# Replacements in a minibinder against a HIT domain-containing protein

The target is a HIT domain-containing protein from Hyphomicrobiales.

Target sequence: MKTEGCAHCAGLNEDRLFEGPDLRVVLVHDTGFDGWCRVIWNDHVSELTDLDQSRRRAVLDAVIAVETALRAELDPWKINIASLGTGAPHLHFHIIPRFEDDPTFPDPVWLEPRRPSTRRLPDGFKERIRRQLAAALGADAA

Starting binder sequence: GELTPAELAQVLAFANRMGIGYDVPASPPSDEEYEDPGRDRLSSPAVKALRARMREAMRAGRAVYVEDFLSPEQREAFAEVVAYRQAERRR

Structure prediction before any mutation:
């Protein structure tokens, strides 16, 4: 049996939509909620306020870029944005498209599902998101 | 055993939502047919009970891994589900 360290530090088996020097964006598969993305700070930093002002701005700019791309691609009822971390105290944000027919709507995604998930991502979704994030964040990642 | 492949897929989905760890097999799944109905099914009592156990372990502050809650037979079945889902991601 393996003992896990910080999975976000290891970064194994991630489906990355963007990779920068300080942060990355991943698509989280198999959640029951299609399009669930995470913005993950690369270094093991616990809190947003542990970052200086310019790096805090970079994290939030990435969150905004992901929301913008997800809205354009999926036209969700709403986007949920959360920074939690009580199970993984490595700074990351969830950006989650919500639909009236998703498993827990209108409740948070972490509650017990009350209906099955039937949505599938459209063809070409990942490539289009990658292009949008590269355009929005590539100049800032330098 | 006690958990079907569909139920194990629901456990996988829960783990991904919660950030609970699990082993990812290095090898692709077998070529045998695998149906992934877990996304489209409501949770059975067995799945709900297992998730409750994992939530309780998380509250105690312990590192939580799905395999810690599975029998050896269930671990093997779970690894097949994970491998199948990983292969689907790459398509």

Every structure and binding outcome here is predicted by a computational model, not measured.

## R17F, K48R, R89T

Binder Arg17 lies against target Thr31, Phe33 and Trp36 and hydrogen-bonds to the Thr31 backbone. Binder Lys48 touches target Glu112, and binder Arg89 rests on target His29.

The mutant ranks far lower than the starting design, which remains the current lead. No reliable complex is predicted. The inability of a phenylalanine ring to replace arginine's hydrogen bond may contribute.

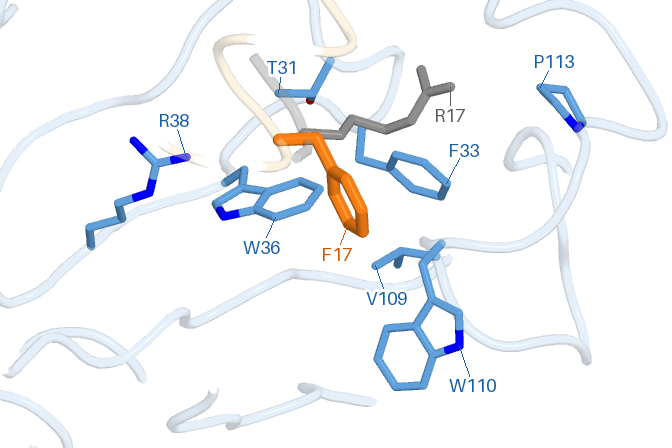
R17F near target Thr31, Phe33 and Trp36, with the old side chain gray, the new one orange and target residues blue. These views use one predicted model apiece and draw its polar contacts as dashes; the discussion ignores those that don't recur across predictions.

## G21A, D23S, D68F

These three binder loop residues have no consistent contact with the target.

A weaker binder is expected, and its placement is uncertain. Lost contacts do not explain this, though altered loop conformations might.

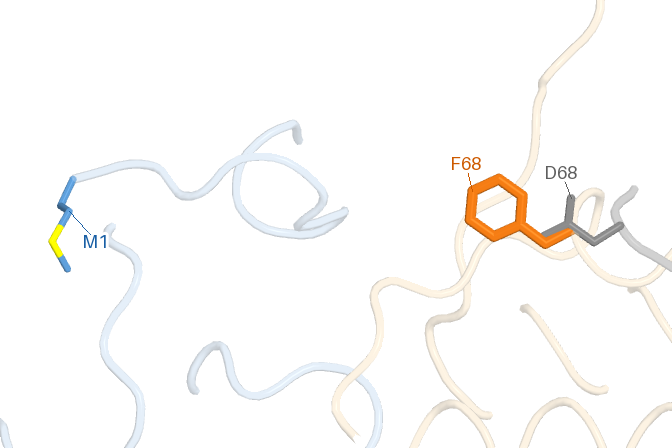
D68F shown with target Met1.

## A13I, R51H, R55K, R85E

Binder Ala13 sits against target Thr31. Binder Arg51 and Arg85 form salt bridges with target Glu112 and Asp30, respectively, and binder Arg55 hydrogen-bonds to the backbone of target Trp110.

This combination ranks lower and gives no dependable binding geometry. Repulsion between the new glutamate and target Asp30 is one possible cause, and crowding by isoleucine is another.

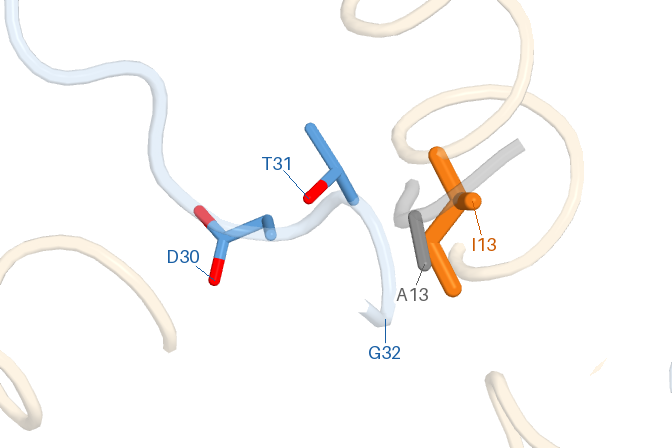
A13I beside target Asp30, Thr31 and Gly32.

## D23E, R90E

Binder Asp23, in a loop, has no regular target partner, while Arg90 in the binder's third helix only grazes target Asn13.

The ranking is essentially unchanged, so the current lead stays. Neither glutamate makes a lasting contact, which suggests that both positions are peripheral here.

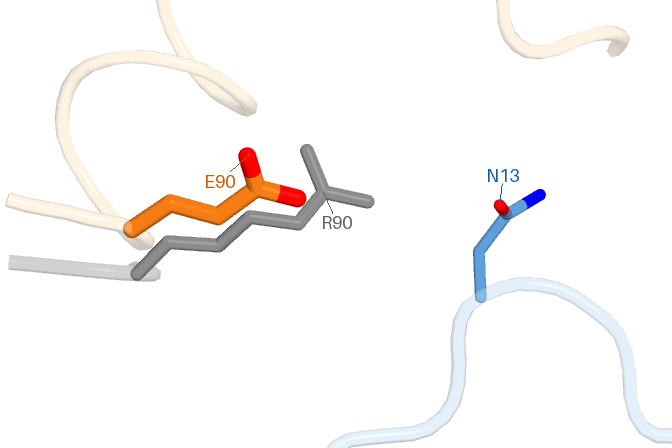
R90E near target Asn13.

## G19D, R89W

Gly19, in the loop after the binder's first helix, brushes target Arg38. Binder Arg89, in the third helix, leans on target His29.

The pair ranks higher and becomes the current lead. Binder Asp19 forms a salt bridge with target Arg38 and a hydrogen bond with target His92. Binder Trp89 spreads across target Asn13, Asp15 and His29, and its backbone hydrogen-bonds to target Lys126. Both charge pairing and broader packing plausibly help, but their shares cannot be separated.

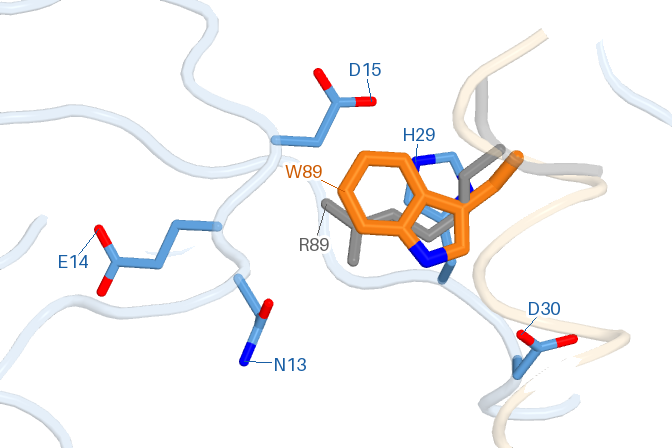
R89W beside target Asn13, Asp15 and His29.

## A13G, N16M, R39A, R90Y

Binder Ala13 touches target Thr31, and binder Asn16 hydrogen-bonds to the backbone of target His29 and Asp30. Binder Arg39 pairs with target Asp34 and contacts target Ser117, Arg119 and Arg120. Binder Arg90 now hydrogen-bonds to target Asn13.

The result is expected to be a much weaker binder. Methionine lies against target Val28 and His29 without asparagine's side-chain hydrogen bonds, and alanine loses the arginine's contacts. Glycine only skims target Asp30, while tyrosine meets target Asp15. The new packing apparently fails to repay the lost polar interactions.

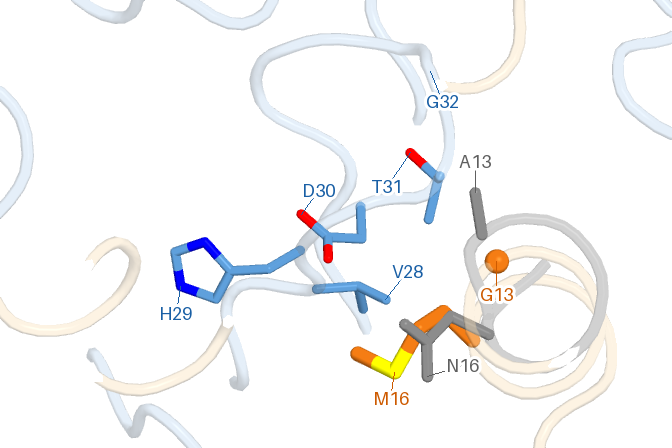
N16M and A13G along target Val28 to Gly32.

## N16Q, R17L, R39Q

Binder Asn16 and Arg17 hydrogen-bond to the target backbone from His29 to Thr31, and binder Arg39 forms a salt bridge with target Asp34.

The mutant ranks far lower, with no convincing bound arrangement. Glutamine keeps asparagine's amide but may reach too far, and leucine has no polar group to offer the backbone.

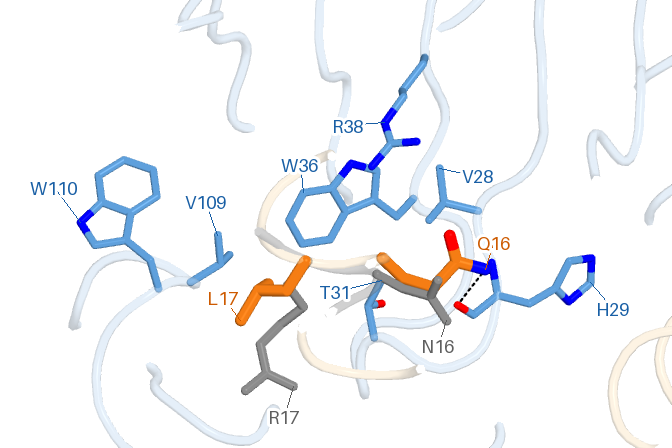
R17L and N16Q near target His29, Thr31 and Trp36.

## N16R, D19I

Binder Asn16 holds the backbone of target His29 and Asp30, while binder Asp19 engages target Arg38 and His92.

Much weaker binding is predicted, and the binder cannot be placed reliably. Removing an acid while adding a positive charge probably suits the surroundings of target Arg38 poorly.

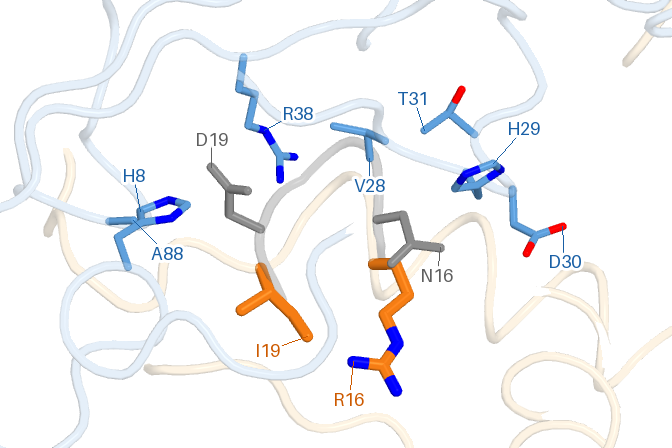
N16R and D19I laid onto the earlier design's pose, near target His29, Asp30 and Arg38.

## D19S, R39L, R55Q, R85P

Binder Asp19, Arg39, Arg55 and Arg85 form salt bridges with target Arg38, Asp34, Glu112 and Asp30, respectively.

This set ranks far below the current lead. Its contacts are uncertain, but neutral residues cannot keep those salt bridges, and proline may also distort the third helix.

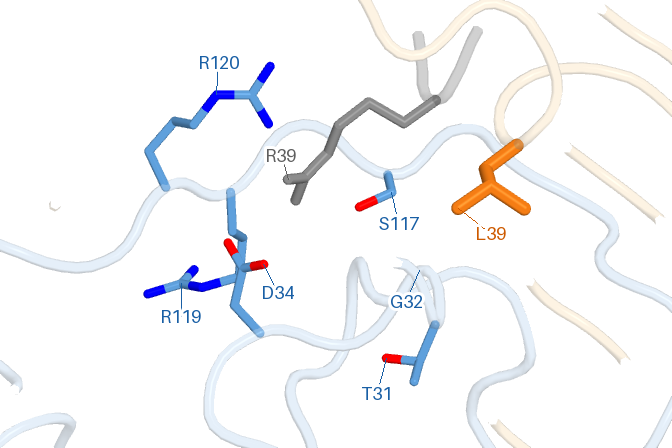
R39L near target Asp34, Ser117 and Arg120.

## R17S, R85V, R90K

Binder Arg17 covers target Thr31, Phe33 and Trp36. In the third helix, binder Arg85 pairs with target Asp30, and binder Arg90 hydrogen-bonds to target Asn13.

The expectation is a much weaker binder, and no trustworthy complex emerges. Serine is probably too short to stand in for arginine, and valine offers the target aspartate no opposite charge.

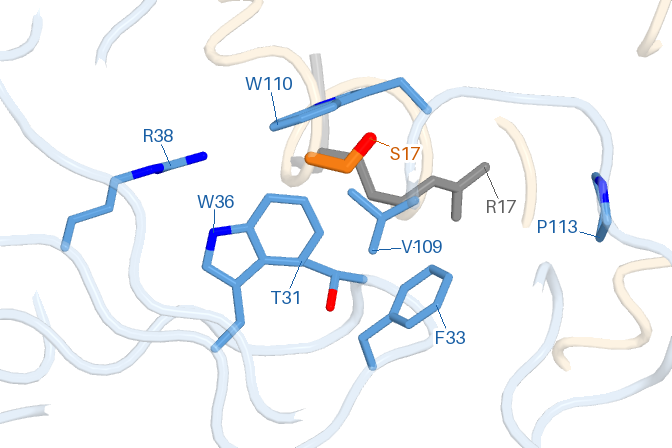
R17S beside target Thr31, Phe33 and Trp36.

## L42P, R51L, W89R

Binder loop residue Leu42 lies against target Arg114 and Arg115, and binder Arg51 pairs with target Glu112. Binder Trp89 spans target Asn13, Asp15 and His29.

Together these replacements rank far lower. Proline and leucine make no stable target contacts, and the restored arginine keeps only target His29. Thinning several parts of the interface at once likely accounts for the drop.

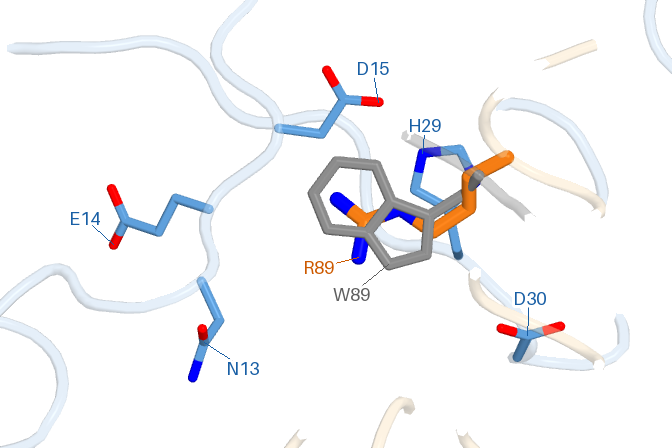
W89R near target Asn13, Asp15 and His29.

## R17K, D19G, R41E, Q86H

Binder Arg17 contacts target Thr31, Phe33 and Trp36, and binder Asp19 bonds to target Arg38 and His92. Binder Arg41 and Gln86 just reach target Pro116 and Asn13, respectively.

This mutant is expected to bind more weakly. Lysine retains packing with target Thr31 and Trp36 and hydrogen-bonds to the backbone of target Val109, but loses Phe33 and the Thr31 hydrogen bond. Glycine gives up the salt bridge, glutamate settles on target Pro116, and histidine finds no steady partner. The losses at binder positions 17 and 19 seem the likeliest causes.

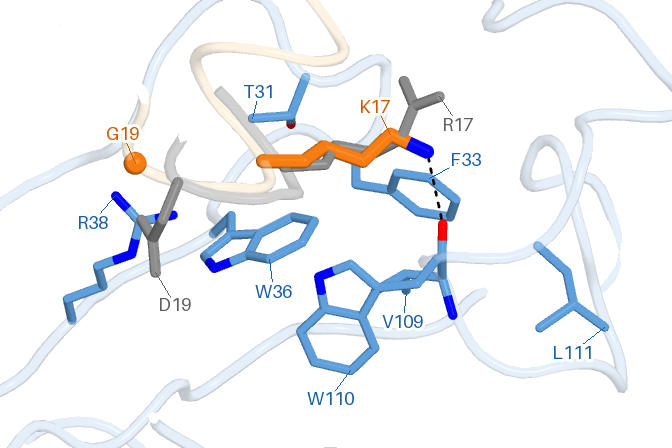
R17K and D19G near target Thr31, Trp36, Arg38 and Val109.

## N16D, R41H, Q86V

Binder Asn16 hydrogen-bonds to the backbone of target His29 and Asp30. Binder Arg41 and Gln86 make only glancing contact with target Pro116 and Asn13.

The ranking falls far lower, and the binding mode is unresolved. Aspartate resembles asparagine in shape but lacks its hydrogen-bond donor and brings negative charge near target Asp30, making it the main suspect.

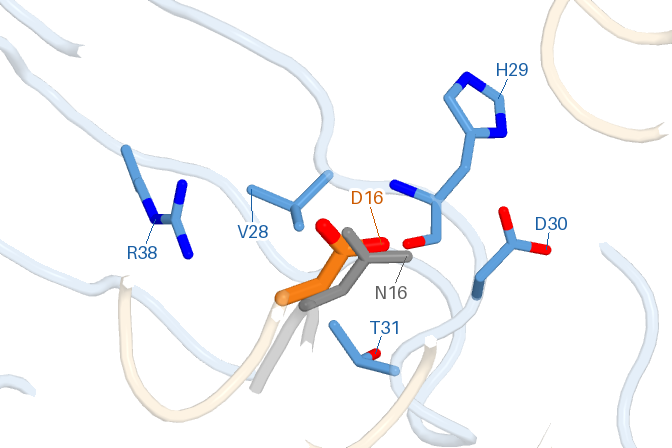
N16D beside target His29, Asp30 and Arg38.

## D40G, K48L, W89R

Binder Asp40 forms a salt bridge with target Arg120, and binder Lys48 lightly touches target Glu112. Binder Trp89 covers target Asn13, Asp15 and His29.

A far weaker binder is predicted. Glycine loses the salt bridge, while leucine rests against target Glu112. Arginine contacts target His29 and the Asn13 backbone but misses target Asp15 and Lys126. The lost charge pair and the lost aromatic surface may both matter.

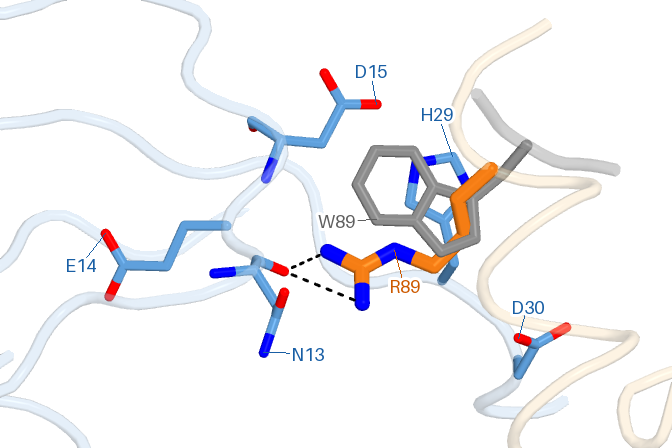
W89R with target Asn13, Glu14, Asp15 and His29.

## Q10N, R41E, R51K, A63F

Binder Gln10 and loop residue Ala63 have no persistent target contacts. Binder Arg41 grazes target Pro116, and binder Arg51 pairs with target Glu112.

The mutant is expected to be a stronger binder, and all four replacements enter the current lead. Binder Phe63 lies against target Thr3, Gly5 and Cys6. Lysine preserves the salt bridge, glutamate rests on target Pro116, and asparagine has no steady partner. Elsewhere, binder Arg39 loses contact with target Arg120. The ring's new foothold on the target's N-terminal loop is a plausible source of the gain, although no mutant isolates it.

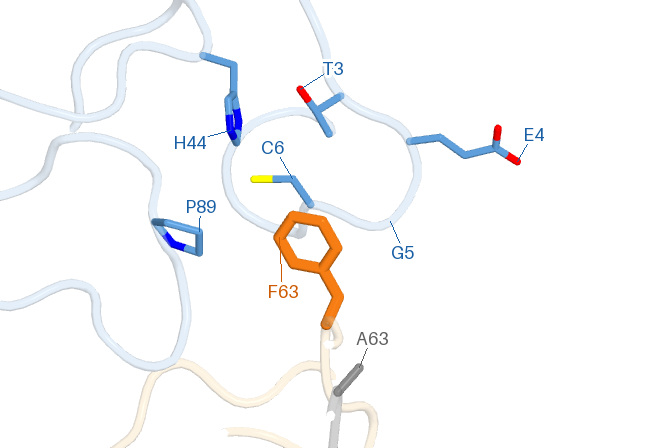
A63F beside target Thr3, Gly5 and Cys6.

## N16D, R17H, E41S, R85V

Binder Asn16 and Arg17 grip the target stretch from Val28 to Thr31. Binder Glu41 touches target Pro116, and binder Arg85 pairs with target Asp30.

This one ranks far lower, without a credible docked structure. Disrupted hydrogen bonding from the first helix would fit the earlier mutants, though the missing salt bridge could add to it.

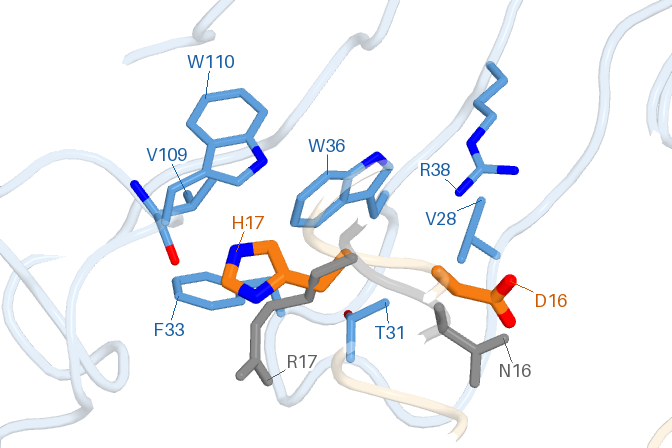
R17H and N16D near target Val28, Thr31, Trp36 and Arg38.

## R39D, A46K, Q74E

In the current lead, binder Arg39 retains only a hydrogen bond to target Ser117. Ala46 and Gln74, in the binder's second and third helices, have no regular target contacts.

The mutant ranks higher and takes over as the current lead. The lysine and glutamate gain no partners, and binder Asp39 sits near the like-charged target Asp30, so the new residues' own contacts do not explain the gain. A small shift in fit may help: binder Leu12, Asp40 and Trp89 gain packing with target Asp30, Pro116 and Glu14, respectively, while binder Glu41 leaves Pro116.

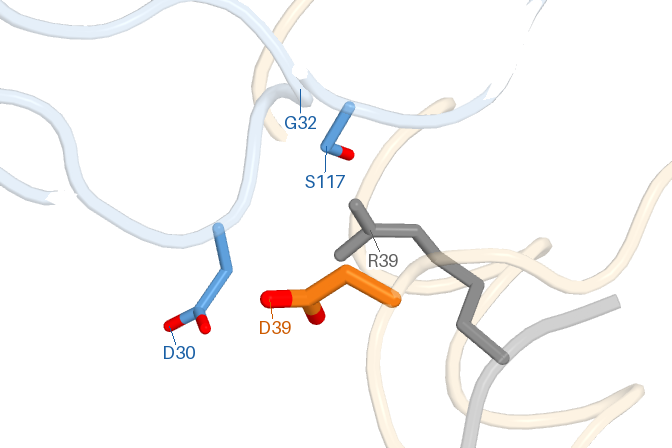
R39D near target Asp30, Gly32 and Ser117.

## R17S, Y22I, L42D, R85K

Binder Arg17 lies across target Thr31, Phe33 and Trp36, and binder Tyr22 meets target Asn13 through packing and a backbone hydrogen bond. Binder Leu42 skims target Pro113 and Arg115, while binder Arg85 pairs with target Asp30.

Predicted binding is much weaker, so the current lead stands. Serine still touches target Thr31 and Trp36 but loses Phe33 and the Thr31 hydrogen bond, and binder Asn16 loses its bond to target Asp30. Isoleucine keeps only the packing, aspartate has no stable contact, and lysine maintains the salt bridge. A loosened first helix is a likely contributor.

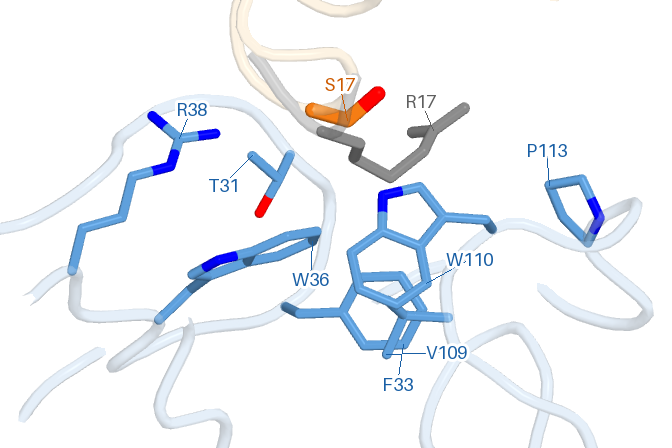
R17S with target Thr31, Phe33, Trp36 and Trp110.

## Final design: Q10N, G19D, R39D, R41E, A46K, R51K, A63F, Q74E, R89W

The best design overall carries these nine replacements. It ranks far higher than the starting design, and its interface is predicted with confidence.

Final sequence: GELTPAELANVLAFANRMDIGYDVPASPPSDEEYEDPGDDELSSPKVKALKARMREAMRAGRFVYVEDFLSPEEREAFAEVVAYRQAEWRR

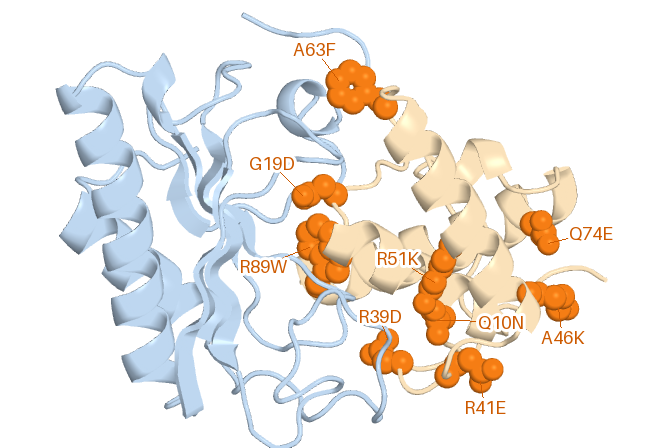
The whole final complex, with the target pale blue, the binder pale orange and side chains that differ from the start as orange spheres.

## What the target wants from a binder

Because replacements come in groups, preferences at single positions are inferences. The predictions favor a first helix anchored by binder Asn16 and Arg17. Position 16 suits a short, neutral amide that hydrogen-bonds to the backbone of target His29 and Asp30. Position 17 suits a long hydrogen-bond donor that reaches the backbone of target Thr31 while covering Phe33 and Trp36. Every mutant that alters either residue ranks lower, even with glutamine or lysine as the substitute.

Around that anchor, the predictions favor an acid at binder position 19 for target Arg38 and His92. They also favor aromatic rings at binder position 89, for target Asn13 to Asp15 and His29, and at position 63, for the target's N-terminal loop. Positive charges at binder positions 51 and 85 match target Glu112 and Asp30, and lysine can form either salt bridge. Arginine is dispensable at binder positions 39 and 41, at least in the later designs.

The changes to avoid, according to these predictions, are replacing binder Asn16 or Arg17, removing Asp19 or Trp89, stripping several salt bridges together, and putting proline into contacting segments.